Side-chain replacements in a nanobody against a ribonuclease P protein

The chemical problem at this site is to cover greasy strands bordered by lysines and arginines, shielding hydrocarbon from water without stranding a charge. The target was the ribonuclease P protein component from Candidatus Woesebacteria, possibly one domain of it, and the binder was a 120-residue nanobody. All structures and binding effects here came from prediction, not laboratory measurement.

Target sequence: MYQKKLFGASVLKRGDEKPTRFAFVISKKVNKNASQRNRIKRAMRESVRQSLTHTVKGYDLVFLAKKNIIKKLTEEIMRELNTFLREIKIVK

Starting nanobody: QVQLVETGGGLVQAGGSLRLSCAASGNIDDIIRMGWFRQAPGKQRELVAAIYILGAIKYADSVKGRFTISRDNTKGSVYLQMNSLKPEDTAVYYCAAKTPDNFSDEYDYWGRGTQVTVSS

Numbering runs sequentially along each chain, with no antibody scheme. Replaced residues are the binder's, and the residues they touch are the target's. Each candidate was built on the working design, the best so far, and compared with it.

The first candidate combined L54N and Y107W. L54, in CDR2, lay against target R21, F22, A23 and D60, with a backbone hydrogen bond to R21; Y107 had no steady contact. The predicted verdict for binding was severe impairment, and no reliable pose emerged. Asparagine may have been too polar for this patch, though its effect was not isolated.

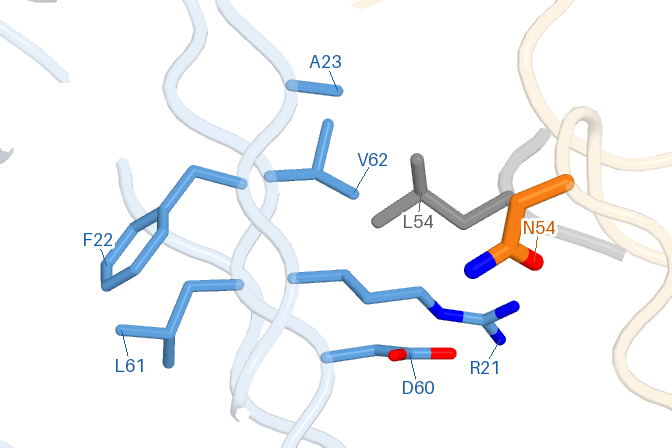
L54N, laid onto the earlier pose, near target R21, F22, A23 and D60, with the old side chain gray, the new orange and the target blue. Here and below, any dashes link polar atoms that lie close in one sampled model; the description keeps to bonds found in a majority of the models.

F103N and D105L changed CDR3. F103 rested on target G8, L64 and K66 and hydrogen-bonded to Q3 through the backbone, while D105 bonded to the backbone of M1. Binding-wise, the variant was predicted to be greatly impaired. It could not be placed with confidence, plausibly because it surrendered both a ring and a hydrogen-bond acceptor.

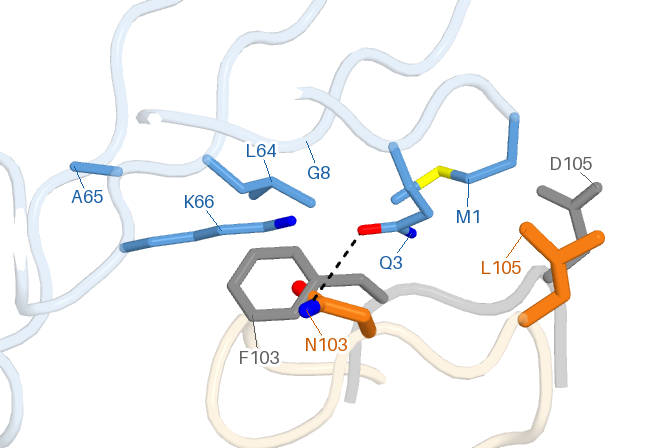
F103N and D105L with target M1, Q3, G8, L64 and K66.

A56M was paired with D105L. A56, in CDR2, only grazed target L12, R21 and D60, and D105 held M1. Benchmarked against the working design, this candidate ranked far lower for predicted binding, with an uncertain pose. The recurrence of D105L cast suspicion on it without clearing methionine.

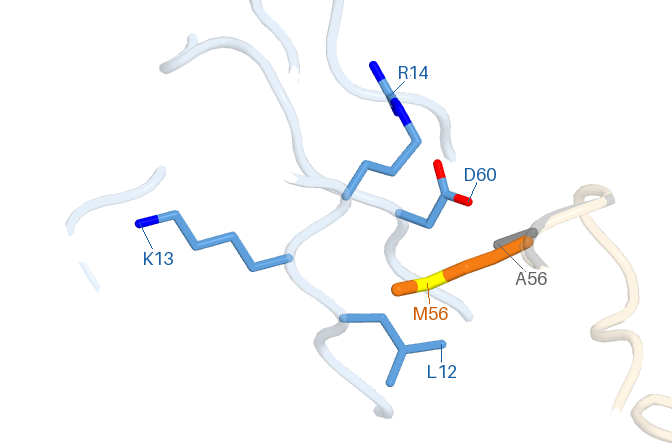
A56M with target L12, K13, R14 and D60.

L54F and S104L replaced the leucine beside target F22 and A23 and a CDR3 serine that brushed M1 and Q3. With both introduced, the computed verdict was a large impairment. No dependable pose resulted; either larger side chain might have crowded the interface.

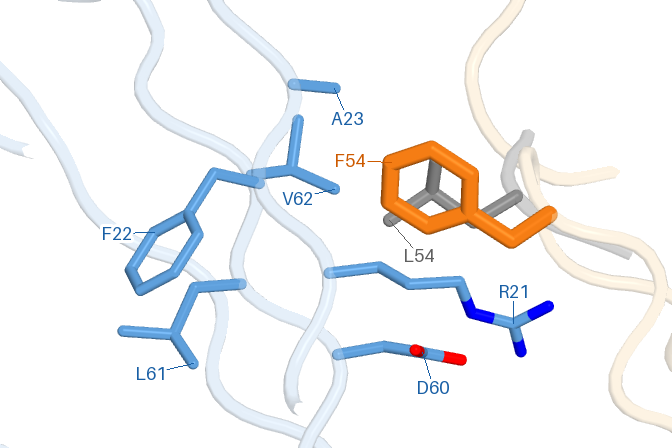
L54F with target R21, F22, A23 and D60.

R33Q and Y52F altered a CDR1 arginine that skimmed target S10 and a CDR2 tyrosine resting on L12. Predicted binding was about unchanged, and the working design stayed. F52 still met L12, while Q33 had no steady partner. Binder A56 gained L12 and D101 bonded to S27, but P100 lost L64. Neither the tyrosine hydroxyl nor the arginine charge seemed essential.

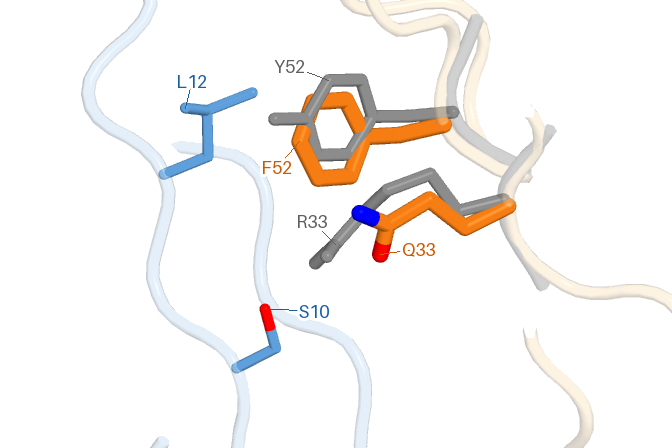
Y52F and R33Q with target S10 and L12.

N27D and P100A came next. N27, in CDR1, had no steady partner, and P100, in CDR3, leaned on target L64. The candidate ranked higher for predicted binding and became the working design. A100 now met V25, while D27 remained unpartnered. Removing proline may have let the loop settle, or the added negative charge may have suited this basic target.

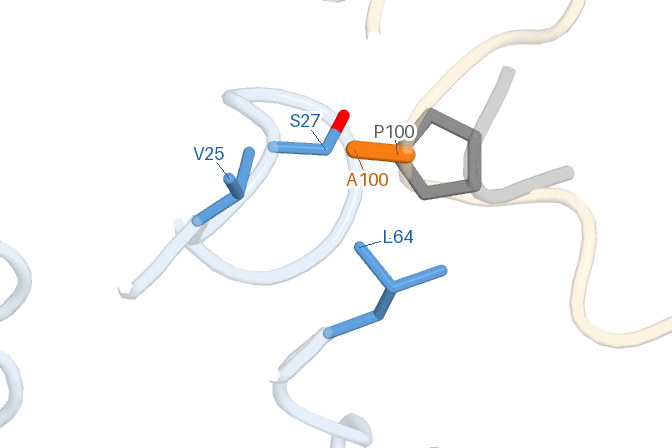
P100A with target V25, S27 and L64.

D27E and L54I lengthened that free aspartate and rebranched the leucine bonded to target R21. The predicted verdict was severe impairment. E27 formed a salt bridge with K29, and I54 kept leucine's neighbors and added V62, but the backbone bond to R21 disappeared. Branching close to the backbone may have disturbed that bond.

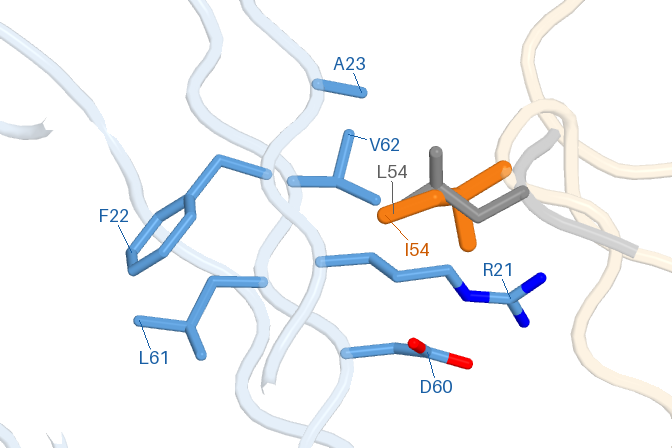
L54I with target R21, F22, A23, D60 and V62.

I53V and L54N changed adjacent CDR2 residues, the first touching target V62 and the second spanning R21 to A23. Modelled binding was much weaker, without a trustworthy pose. Both replacements removed hydrocarbon, which probably left these strands poorly covered.

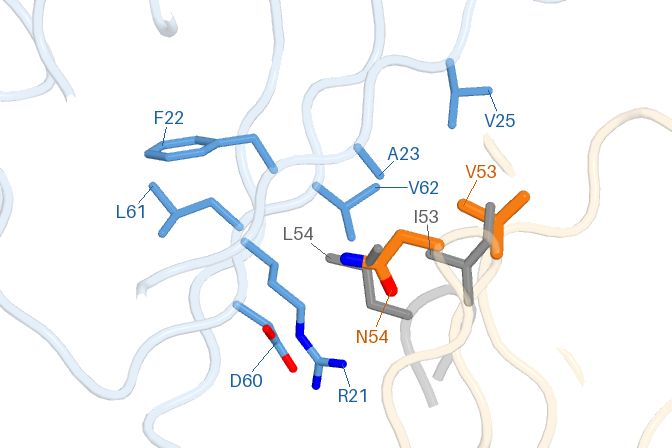
L54N and I53V with target R21, F22, A23 and V62.

F103I and Y109W replaced the ring lying across target G8, L64, A65 and K66 and a CDR3 tyrosine that grazed K29. This candidate ranked far below the working design in predicted binding. I103 only brushed M1 and Q3, the backbone bond was gone, and W109 found no steady partner. Isoleucine apparently could not substitute for the flat ring.

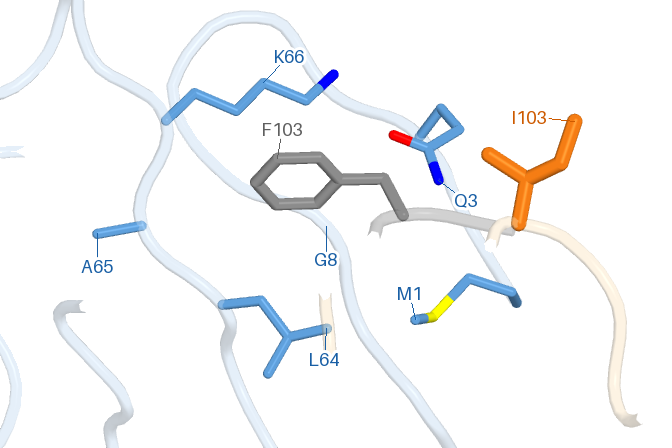
F103I with target M1, Q3, G8, L64, A65 and K66.

L54I returned with N102D. L54 held its place by target R21, and N102, in CDR3, lightly touched L64. The computed verdict was again a large impairment, with the pose unresolved. A similar result beside a different partner strengthened the case against isoleucine at 54.

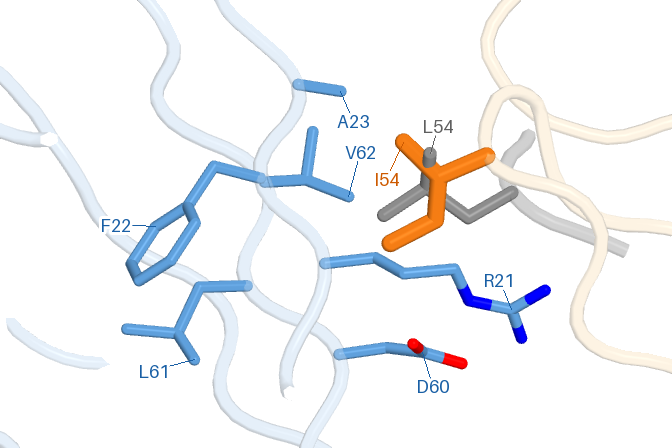
L54I with target R21, F22, A23 and D60.

A56L and D101E enlarged the alanine that grazed target L12, R21 and D60 and the CDR3 aspartate then resting against K29. Binding was predicted to improve, and both were carried forward. L56 lay against L12 and R14, and E101 made a salt bridge with K29. Extra reach plausibly helped at both positions, though their shares could not be separated.

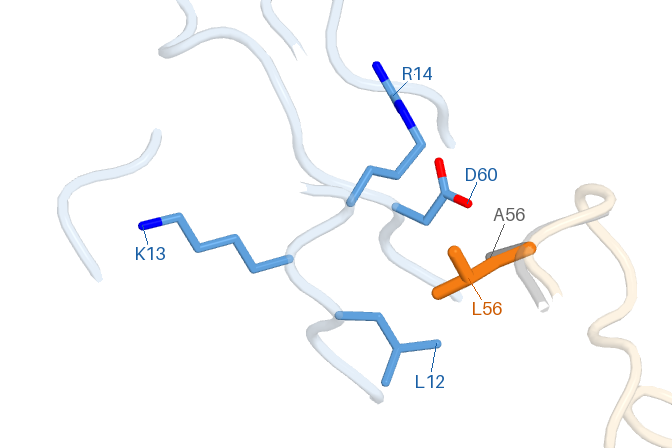
A56L with target L12, K13, R14 and D60.

D30G and A100K replaced a CDR1 aspartate hydrogen-bonded to target S27 and the alanine on V25. The variant ranked far lower for predicted binding and had no credible placement. Glycine removed the bonding side chain, while lysine brought bulk and positive charge toward a basic target; either could have been responsible.

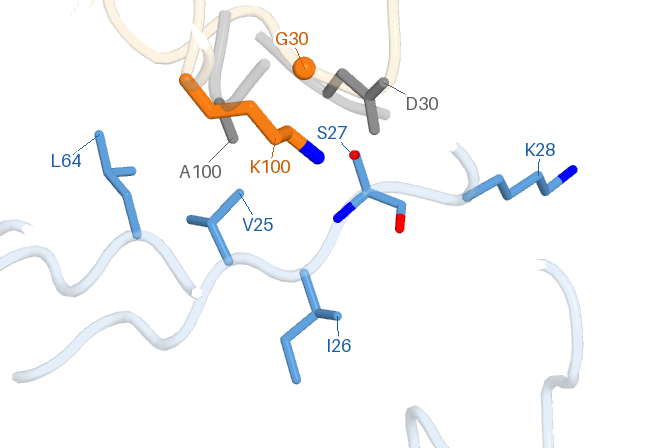
A100K and D30G with target V25, S27, K28 and L64.

L54S and D105H changed the residues bonded to target R21 and M1, respectively. The modelled verdict was severe impairment, and the pose was uncertain. Serine probably covered too little surface, and histidine may have failed to reproduce aspartate's bond.

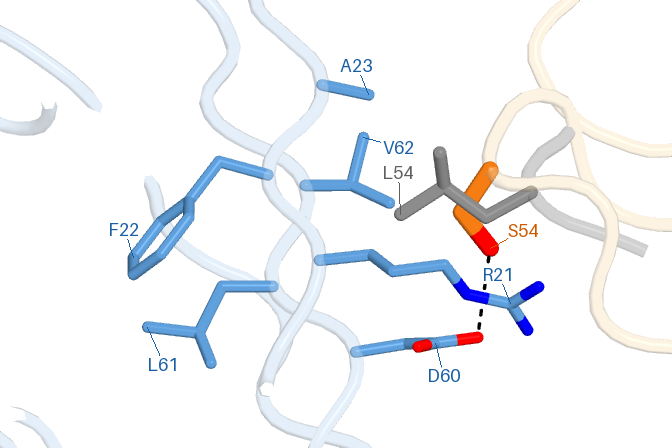
L54S with target R21, F22, A23 and D60.

L56N and F103L replaced the leucine on target L12 and R14 and the ring beside L64. Predicted binding was greatly impaired. N56 kept only L12. L103 touched Q3, G8, L64 and K66 but lost A65 and the backbone bond. Binder Y52 also left L12, and D105 lost its bond to M1, suggesting that the whole interface had loosened.

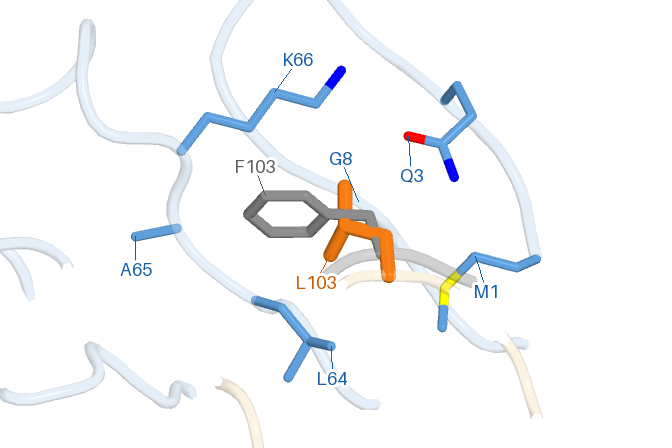
F103L with target Q3, G8, L64, A65 and K66.

E101D and D105F changed the acids paired with target K29 and M1. Against the working design, the candidate ranked far lower for computed binding. D101 kept the salt bridge and added a hydrogen bond to S27, whereas F105 touched M1 without bonding to its backbone. That missing bond was the likelier cause, since earlier working designs had tolerated D101.

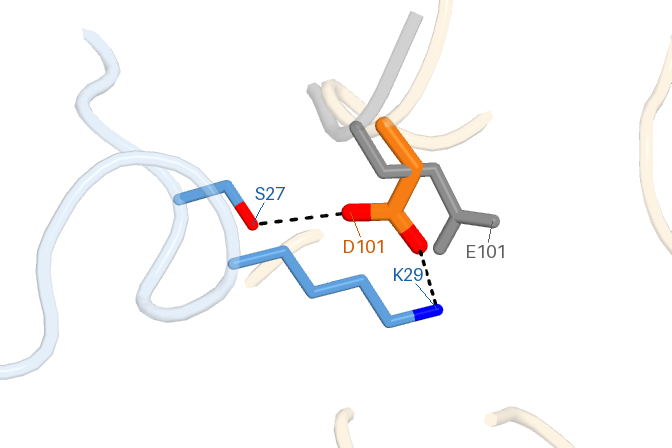
E101D with target S27 and K29.

Y52W and K58N replaced the tyrosine on target L12 and a CDR2 lysine that by then only skimmed it. The predicted verdict was improvement, making this the working design. W52 covered both S10 and L12, binder I32 gained V62, and N58 had no steady contact. The broader ring probably covered more of the strand, although shedding a positive charge may also have helped.

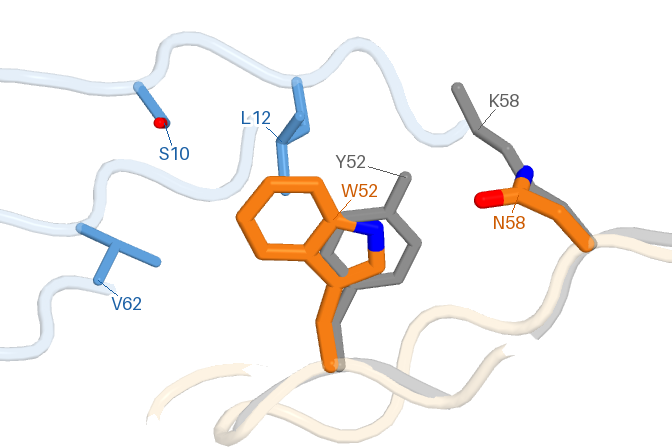
Y52W and K58N with target S10, L12 and V62.

D29T and I53F changed a CDR1 aspartate that grazed target V25 and the isoleucine on V62. Binding was predicted to be much weaker. T29 had no steady contact, while F53 reached A23, V25 and V62, and binder W52 gained V62. However, binder I32 lost V62, and L54 lost its packing against R21 and F22. The new ring seemed to displace its neighbors.

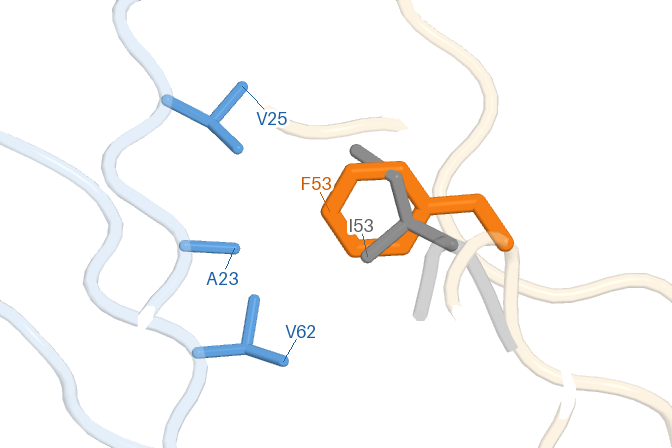
I53F with target A23, V25 and V62.

W52I and I53V shrank the residues covering target S10, L12 and V62. The variant ranked far lower for predicted binding. I52 kept L12 but lost S10, V53 stayed on V62, and binder L54 also reached V62. The smaller side chains probably left the strands underfilled.

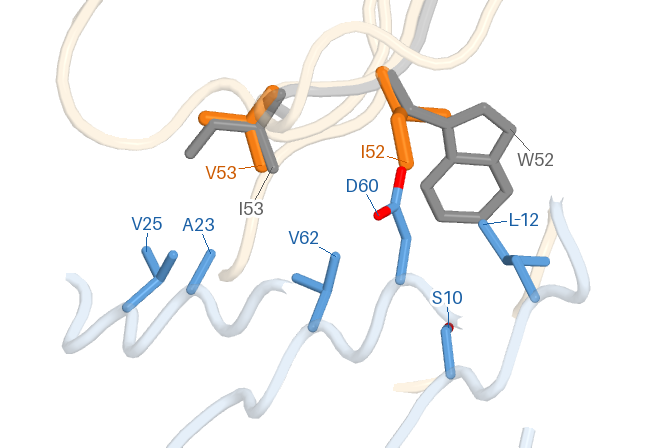
W52I and I53V with target S10, L12 and V62.

The best design overall carried N27D, Y52W, A56L, K58N, P100A and D101E. Its predicted binding was far better than the start's, with a confidently modelled interface.

Final nanobody: QVQLVETGGGLVQAGGSLRLSCAASGDIDDIIRMGWFRQAPGKQRELVAAIWILGLINYADSVKGRFTISRDNTKGSVYLQMNSLKPEDTAVYYCAAKTAENFSDEYDYWGRGTQVTVSS

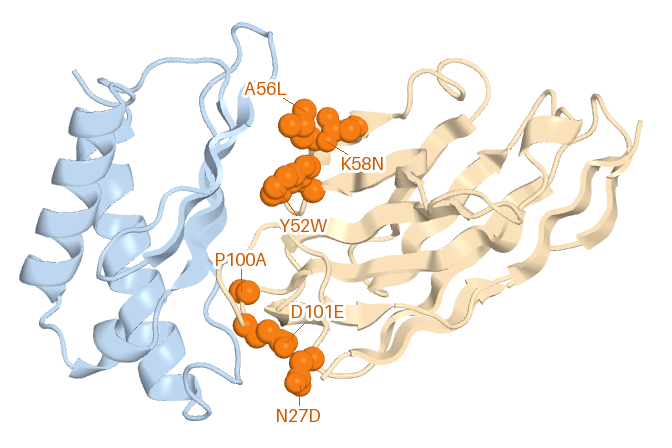
The final complex, with the target pale blue, the binder pale orange and side chains that differ from the start as orange spheres.

For this target, the predictions favored closely fitted hydrophobic side chains over the strands. Binder L54 belonged against target R21, F22, A23 and D60, and F103 against L64, A65 and K66, with backbone bonds to R21 and Q3, respectively. Around them, the models favored a broad aromatic at 52 over S10 and L12, leucine at 56 by L12 and R14, I32 and I53 on V62, and a small residue at 100 by V25 and L64.

At the loops, the predictions favored acids. In the final model, binder D27 paired with target K28, D30 bonded to S27 and the K28 backbone, E101 paired with K29, and D105 bonded to the M1 backbone. Binder Y109 added a hydrogen bond to K29.

The predictions argued against replacing I53, L54, F103 or D105, even conservatively where that was tried, and against gaining contacts at the cost of a backbone hydrogen bond. Because every candidate carried two replacements, each single-position preference remains an inference.